# Fitting an antibody to HesB

The target is the Fe-S cluster assembly protein HesB from a Streptosporangiales bacterium, possibly just one domain of it. The site combines a helical patch with several strands and their neighboring loops.

Target sequence: MLALTDNAVSVIRQLASTTETPETTGVRIATSDEETLSLALAPEATDGDQVVENQGARVYLAGDAATLLNDRTLDAAVEEDGSVQFFVAPDAPETPQEG

Starting antibody Fv: VH: EVQLVESGGGLVKPGGSLKLSCAASGFTFSKFFMSWVRQSPEKRLEWVATISFGGGTTYYPDSVKGRFTISRDNAKNTLYLQMSSLRSDDTAIYYCTRDLSLLRVLGYWGQGTILTVSS VL: DIVVTQSPKFMSTSAGDRVSITCKARQDISIFINWYQQKPGQSPKLLIYRASYRRTGVPDRFTGSGSGTDFTLTISSVQSEDVADYFCQQDRTYHQTFGAGTKLELK

The predicted pose of the binder on its target:
């Protein structure tokens, strides 16, 4: 299952709450071109999406995205211009829950 | 179409410095992590550097840490590798690589530029 | 560093044969293995990612398998254009590492 860093959770919740969008708003990850994944805000899940929810942040995984991102961690960075970029964090460090 | 074109390779004496460039086209450069991978004359592949979207985070193996600096100019769609304190075992073909987005797998490789470190 | 050990180093075979190349990691890397093909005079090209996912345009005769520590690239019916070096690579961690390569030749 895809994990979210605390930073990714915070950013997703902020984006969902500040855009005057439905409460089901989250981030959707889907195939963009044949071998890449893209990420965008989505107001709700589409039929067939896998849903990952963590502390009020929602991620919708379309198609093979759930399998390809299994055991990975989604992170986020806020650029100097205020824009947000999401990325897959490396597996070192592990998730905080591991203890 | 994704294109990565490396340049700046050459012959350098031990202890010298050289800066490699990689011109990128066919994609939105600022949305991808970029990496350098080298291949020795014995065909051994070694990852040598990775840089995040905006250049805020860089990663190196111990073999080049402190001697190599990866950087990028997103306005010019160009990736760089500044190399210093060069040694003969830095002799290799240096490839510029782009990942498969969120997968972080090295999906696109340039044709490479040759660095030779020799007396 | 997570060492990955590739075997065999060399393979000479006949067109149409089935061949297998193995990659063993010193520790569990789940499915985080990728396979590359490098033809003479060319840069490496990604064939298989995440142990078993074939990149678009890669022929069906290439299949990847395994999880944990043991991984295999299989070519079900070798063609003349498959003459190349093959490399496995783990990217479980930031310090990604490559196998030493397997040279495939036709008799």
């Amino acid at each position: 299952m895809l994990a979210l860093t605390d930073n990714a959770v915070s950013v997703i919740r902020q984006l969902a709450s500040t855009t005057e969008t439905p409460e089901t708003t989250g981030v959707r990850i889907a195939t963009s071109d044949e071998e890449t994944l893209s990420l965008a805000l989505a107001p709700e899940a589409t039929d067939g999406d896998q849903v990952v929810e963590n502390q009020g942040a929602r991620v919708y995984l379309a198609g093979d995205a759930a399998t390809l991102l299994n055991d990975r961690t989604l992170d986020a960075a806020v650029e100097e211009d205020g824009s947000v970029q999401f990325f897959v964090a490396p597996d070192a460090p592990e998730t905080p829950q591991e203890g | 179409e994704v294109q990565l074109v490396e340049s700046g390779g050459g012959l350098v004496k031990p202890g010298g410095s050289l800066k490699l460039s990689c011109a990128a086209s066919g994609f939105t450069f600022s949305k991808f992590f970029m990496s350098w991978v080298r291949q020795s004359p014995e065909k051994r592949l070694e990852w040598v550097a990775t840089i995040s979207f905006g250049g805020g985070t860089t990663y190196y193996p111990d073999s080049v840490k402190g001697r190599f600096t990866i950087s990028r100019d997103n306005a010019k769609n160009t990736l760089y590798l500044q190399m210093s304190s060069l040694r003969s075992d830095d002799t290799a073909i240096y490839y510029c690589t782009r990942d498969l987005s969120l997968l972080r797998v090295l999906g696109y490789w340039g044709q490479g530029t040759i660095l030779t470190v020799s007396s | 560093d997570i060492v990955v050990t590739q075997s065999p180093k060399f393979m000479s075979t006949s067109a149409g044969d089935r061949v297998s190349i193995t990659c063993k990691a010193r520790q569990d890397i789940s499915i985080f293995i990728n396979w590359y093909q490098q033809k003479p005079g060319q840069s490496p090209k990604l064939l298989i990612y995440r142990a078993s996912y074939r990149r678009t345009g890669v022929p069906d005769r290439f299949t990847g398998s395994g999880s944990g520590t043991d991984f295999t690239l299989t070519i079900s019916s070798v063609q003349s254009e498959d003459v190349a070096d093959y490399f496995c690579q783990q990217d479980r961690t930031y310090h990604q590492t490559f196998g030493a390569g397997t040279k495939l030749e036709l008799k």

Numbering runs sequentially along each chain. Antibody residues are marked heavy or light, and all others belong to the target. Every structure here, like every gain, loss or tie, is computed rather than measured. Each mutant is made from the best design so far, the incumbent, and compared with it.

## The heavy CDR1 edge and the CDR3 loops

Following heavy Ser30 to Arg, how does the mutant compare with the incumbent? It is predicted to bind comparably, so the starting design stays. The CDR1 serine only grazes Gln85, while arginine forms salt bridges with Glu79 and Asp81. Exposed charge pairs often gain little, since water already satisfies both partners.

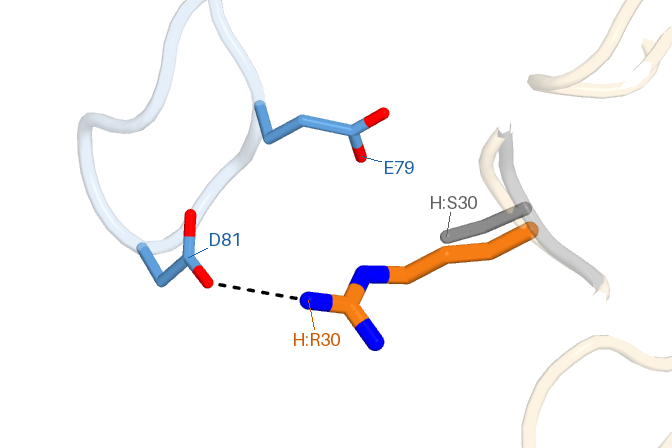
Heavy Ser30 to Arg near Glu79 and Asp81, with the old binder laid onto the new pose, the old side chain gray, the new one orange and target residues blue. Each close-up shows one of several predicted models, with close polar atoms joined by dashes; the description keeps to bonds found in a majority of the models.

Where does heavy Leu102 to Tyr land? Far below the incumbent in predicted binding. This CDR3 leucine nestles among Ile29, Leu37, Phe87 and Val88, whereas the mutant has no reliable placement. The hydrophobic pocket probably cannot accommodate a larger ring with a polar tip.

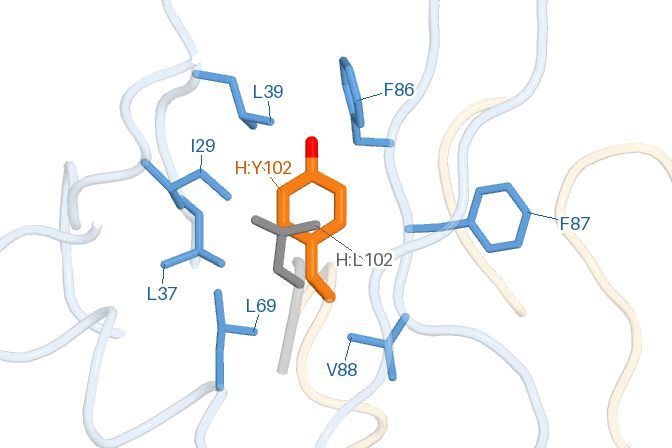
Heavy Leu102 to Tyr, with Ile29, Leu37, Phe87 and Val88.

Could light Asp91 to Val weaken the interaction? Yes, the prediction is much weaker, with no dependable pose. The CDR3 aspartate only brushes Arg72, too little contact to explain this. Its charge may complement that arginine or support the antibody's own loops.

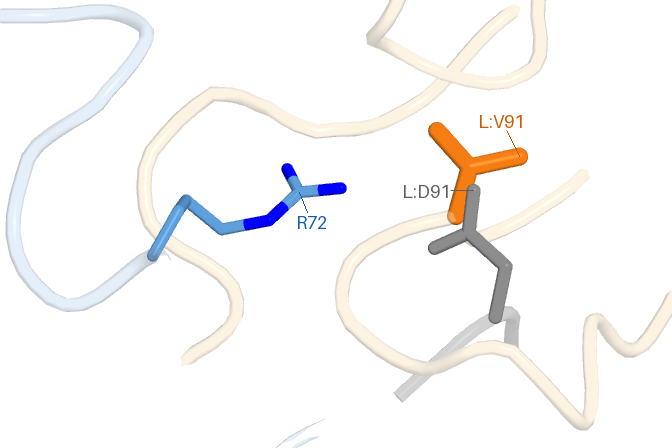
Light Asp91 to Val beside Arg72.

What does heavy Leu100 to Ser do to binding? The computed effect is negligible, and leucine stays. Packing against Glu35 gives way to a hydrogen bond with its backbone, and neighboring CDR3 contacts rearrange. This polar loop of the target seems to accept either kind of partner.

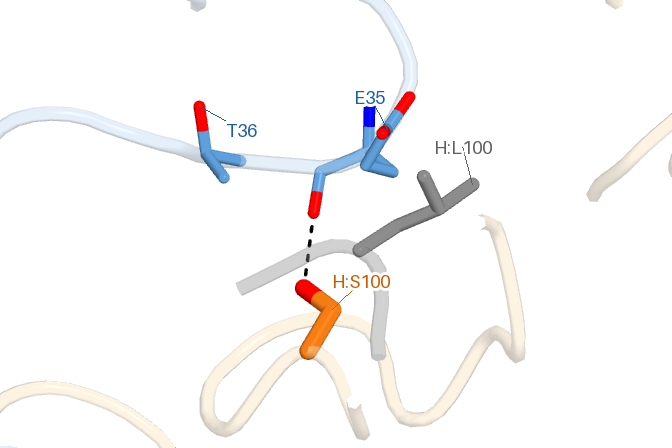
Heavy Leu100 to Ser beside Glu35 and Thr36.

How does heavy Arg98 to Lys, together with light Asp91 to Asn, compare? It is predicted to bind far worse. Heavy Arg98 has no stable target contact, light Asp91 has little, and the mutant finds no convincing pose. Either change could be responsible, though both replacements of light Asp91 remove its negative charge.

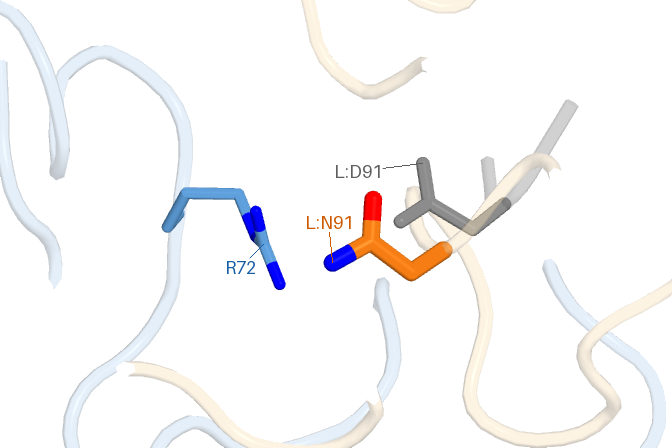
Light Asp91 to Asn beside Arg72.

Where does heavy Leu103 to Arg fall? Far below the incumbent in the model. Leucine lies against Leu37 and Leu68, while arginine leaves the pose uncertain. Burying a charge against two leucines is likely too costly.

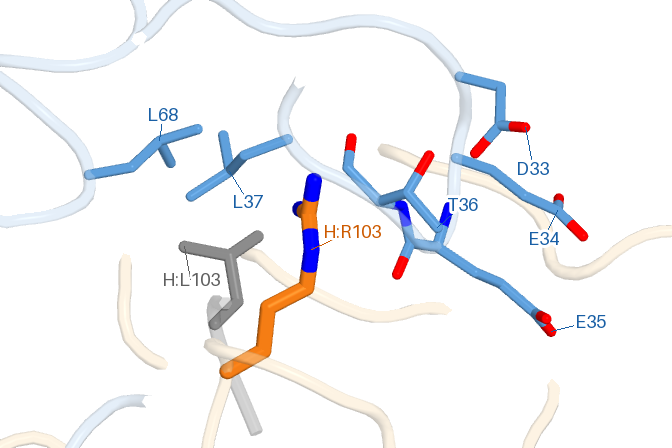
Heavy Leu103 to Arg, with Glu35, Thr36, Leu37 and Leu68.

## Along the strand through Phe87

Could heavy Arg104 to Tyr weaken binding? Probably not: the prediction stays similar, and the incumbent remains. A hydrogen bond to the Val88 backbone is exchanged for ring packing on Pro90, and heavy Leu102 reaches Leu39. The trade appears roughly even.

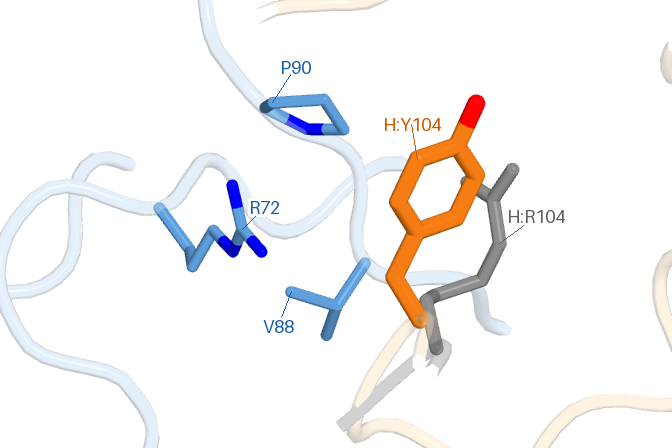
Heavy Arg104 to Tyr, with Arg72, Val88 and Pro90.

What do heavy Gly54 to Asn and heavy Arg104 to Phe do together? They enhance predicted binding, making this mutant the incumbent. In CDR2, a faint contact with Glu79 becomes a faint one with Ala77. Phenylalanine gives up the Val88 hydrogen bond and rests on Pro90, a natural partner for a ring. The pose shifts, bringing heavy Leu102 to Leu68 and heavy Leu103 to Val88. Neither change can be credited alone.

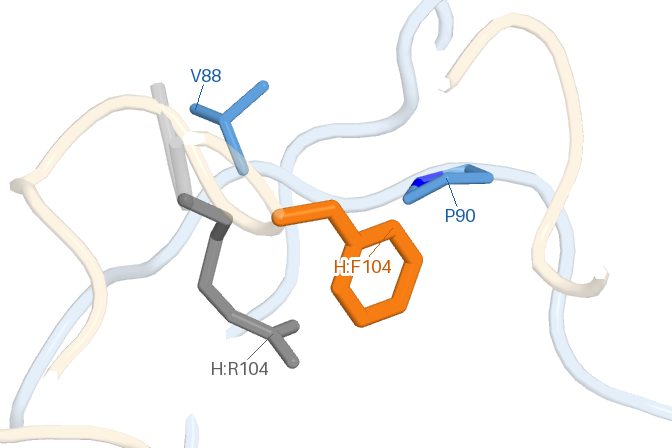
Heavy Arg104 to Phe beside Val88 and Pro90.

After heavy Lys31 to Leu, how does the mutant compare? Its expected binding is far worse. Lysine hardly meets Gln85, while leucine packs against it. The pose moves, and contacts are lost between heavy Tyr59 and Pro93 and between heavy Ser101 and Leu37. A hydrophobic side chain may suit this polar edge poorly.

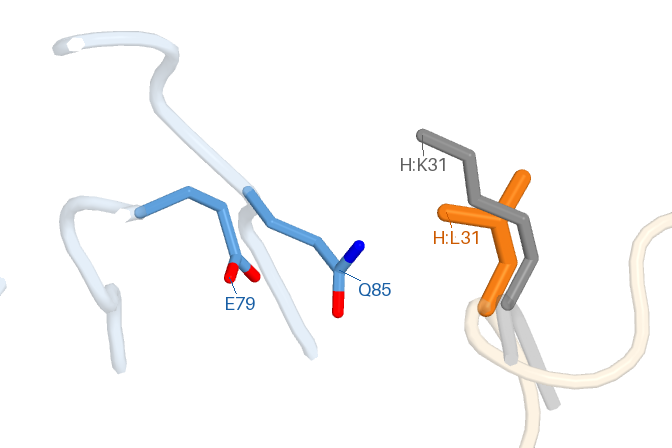
Heavy Lys31 to Leu near Glu79 and Gln85.

Where does heavy Phe33 to Leu land? Above the incumbent in predicted binding, so it is carried forward. Both CDR1 side chains touch Phe87, but the pose shifts and heavy Leu102 trades Leu68 for Leu37, Phe87 and Val88. The smaller neighbor may let that leucine settle into its pocket.

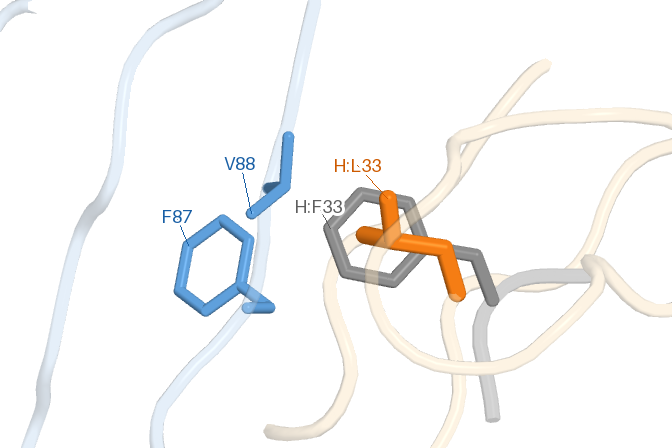
Heavy Phe33 to Leu beside Phe87 and Val88.

Could heavy Thr57 to Ile weaken the interaction? That is unlikely, as modelled binding stays similar, and threonine is kept. Neither side chain at this CDR2 position holds a lasting target contact, so the added hydrophobic surface apparently goes unused.

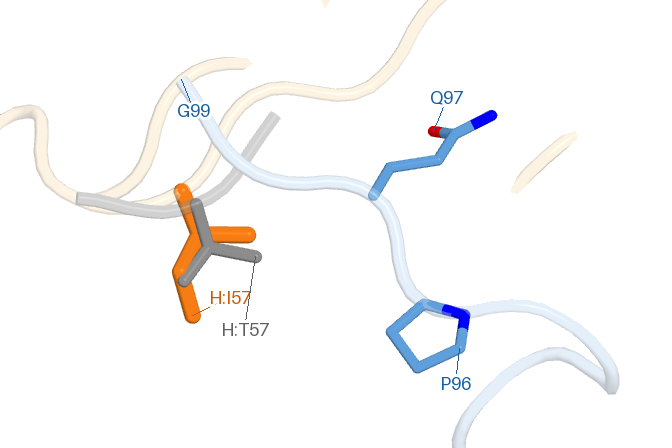
Heavy Thr57 to Ile, with Pro96, Gln97 and Gly99.

## Around Pro90 and Gln85

What do heavy Phe104 to Gly and light Ile31 to Leu do to binding? They are predicted to impair it severely. In the incumbent, phenylalanine covers Arg72, Ala89 and Pro90, and its backbone hydrogen bonds to Arg72. Glycine keeps none of this, while light position 31 skims Thr67 either way. The missing ring is the likelier cause, though the pair cannot prove it.

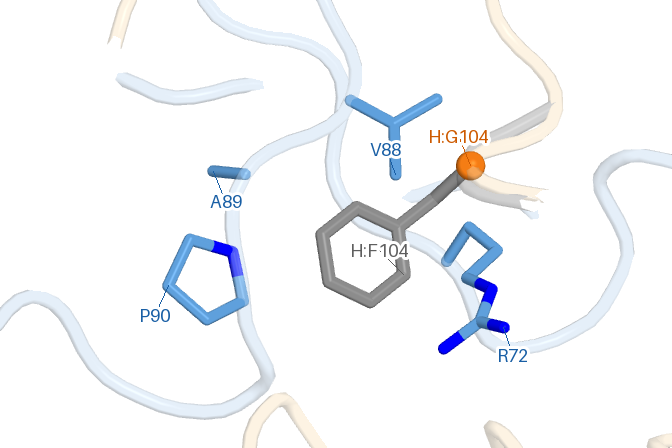
Heavy Phe104 to Gly, with Arg72, Val88, Ala89 and Pro90.

How does heavy Lys31 to Ser compare with the incumbent? The prediction is about equal, so lysine stays. Serine turns a glancing contact with Gln85 into a hydrogen bond. Together with the leucine result, this suggests that polarity matters more here than positive charge.

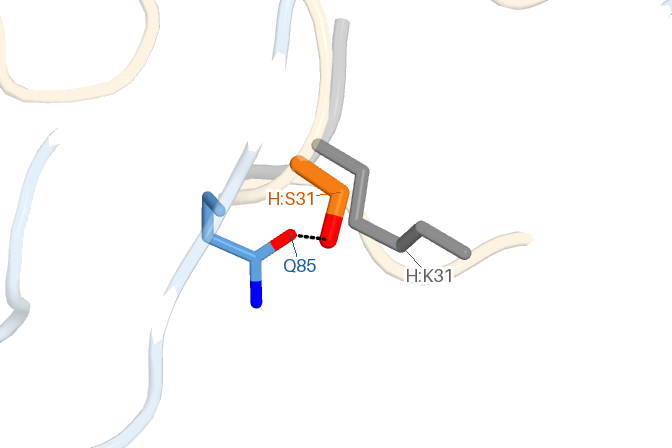
Heavy Lys31 to Ser beside Gln85.

Where does heavy Phe53 to Pro land? Its computed binding is higher, and it becomes the incumbent. Phenylalanine spans Ala77, Gln85 and Phe87, while proline touches only Phe87. However, heavy Ser52 now reaches Phe87 and heavy Asn54 packs on Ala77. Heavy Lys31 also takes over the Glu35 salt bridge from light Arg55. A compact, rigid residue may let CDR2 sit closer.

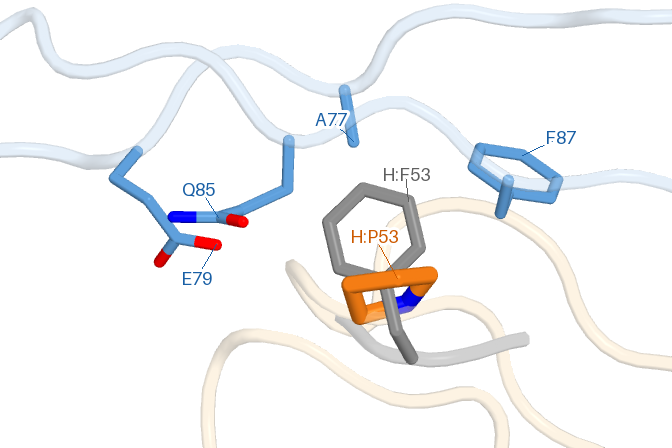
Heavy Phe53 to Pro, with Ala77, Glu79, Gln85 and Phe87.

Could heavy Pro53 to Glu with light Tyr94 to Trp weaken binding? Yes, greatly, according to the prediction. Tryptophan keeps the CDR3 tyrosine's contacts with Pro90 and Pro93, adding Ala89 and a hydrogen bond to the backbone of target Asp91. Glutamate still meets Phe87, but heavy Leu33 loses that ring and heavy Asn54 loses Ala77. An acid against Phe87 is a plausible liability, although neither change is tested alone.

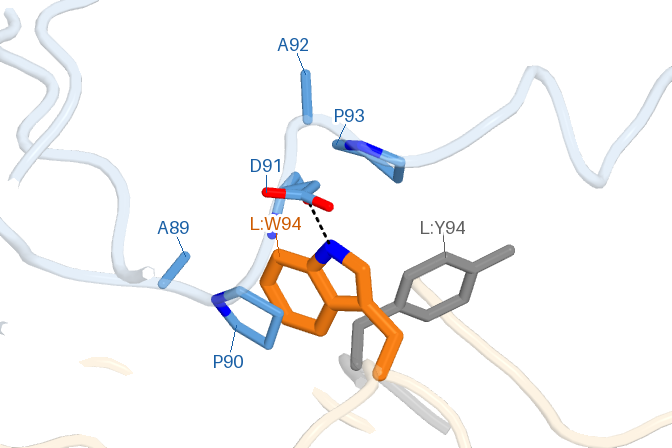
Light Tyr94 to Trp, with Ala89, Pro90, target Asp91 and Pro93.

What do heavy Asn54 to Pro and heavy Phe104 to Ile do together? They sharply reduce predicted binding. Proline touches Phe87 but abandons Ala77 and asparagine's hydrogen bond to the Val78 backbone. Isoleucine retains the ring's packing partners and adds Val88. Heavy Lys31 and heavy Leu33 lose contacts too. A distorted CDR2 could explain the drop, but isoleucine may share the blame.

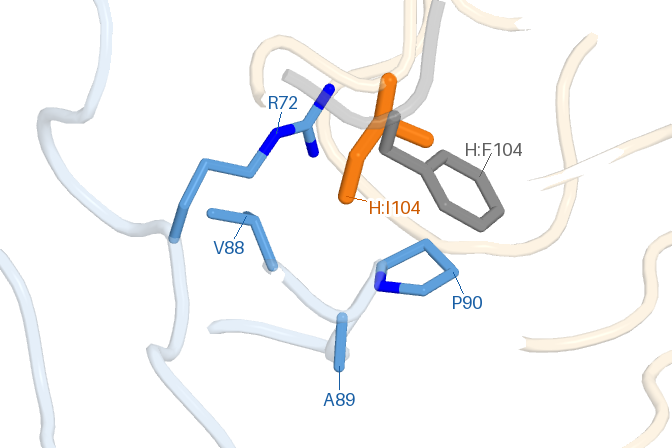
Heavy Phe104 to Ile, with Arg72, Val88, Ala89 and Pro90.

Following heavy Leu103 to Ser and light Tyr94 to Glu, how does the mutant compare? It is expected to bind far worse. The pose shifts, and serine leaves Thr36, Leu37 and Leu68 for Arg72 and the backbones of Val88 and Ala89. Glutamate gives up packing on Pro90 and Pro93 and sits near target Asp91 and Glu94. Lost hydrophobic contact and charge repulsion could both contribute.

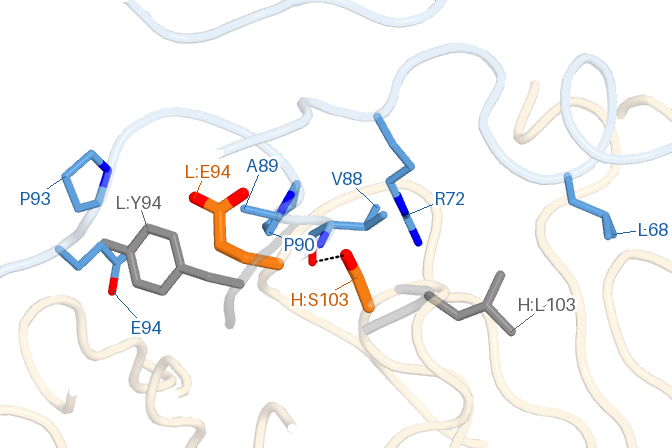
Heavy Leu103 to Ser and light Tyr94 to Glu, with Leu68, Arg72, Pro90, Pro93 and Glu94.

## The whole interface

The best design carries heavy Phe33 to Leu, Phe53 to Pro, Gly54 to Asn and Arg104 to Phe. It is predicted to bind far better than the start, with a confidently modelled interface.

Final sequence: VH: EVQLVESGGGLVKPGGSLKLSCAASGFTFSKFLMSWVRQSPEKRLEWVATISPNGGTTYYPDSVKGRFTISRDNAKNTLYLQMSSLRSDDTAIYYCTRDLSLLFVLGYWGQGTILTVSS VL: DIVVTQSPKFMSTSAGDRVSITCKARQDISIFINWYQQKPGQSPKLLIYRASYRRTGVPDRFTGSGSGTDFTLTISSVQSEDVADYFCQQDRTYHQTFGAGTKLELK

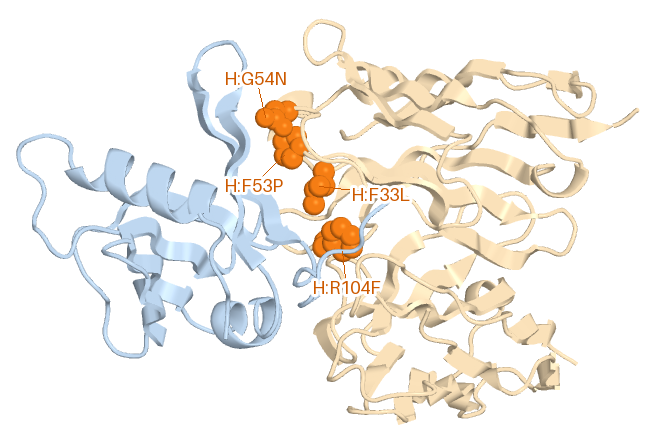
The final complex, target pale blue and binder pale orange, with side chains that differ from the start as orange spheres.

The predictions favor a hydrophobic center, with heavy Leu102 among Leu37, Phe87 and Val88, and heavy Leu103 against Leu37 and Leu68. Around Phe87 they prefer compact nonpolar residues, heavy Leu33 and heavy Pro53, over aromatic rings. Heavy Phe104 and light Tyr94 cover Pro90, and heavy Asn54 bonds to the Val78 backbone, though the evidence for these three comes from paired changes. Light Asp91, which ends up in a salt bridge with Arg72, appears to need its acid, and heavy position 31 does best when polar.

The predictions argue against a bulky ring at heavy 102, a buried charge at heavy 103, a hydrophobic residue at heavy 31 and, less certainly, acids at heavy 53 or light 94. Extra salt bridges and hydrogen bonds at the rim bring little computed benefit on their own.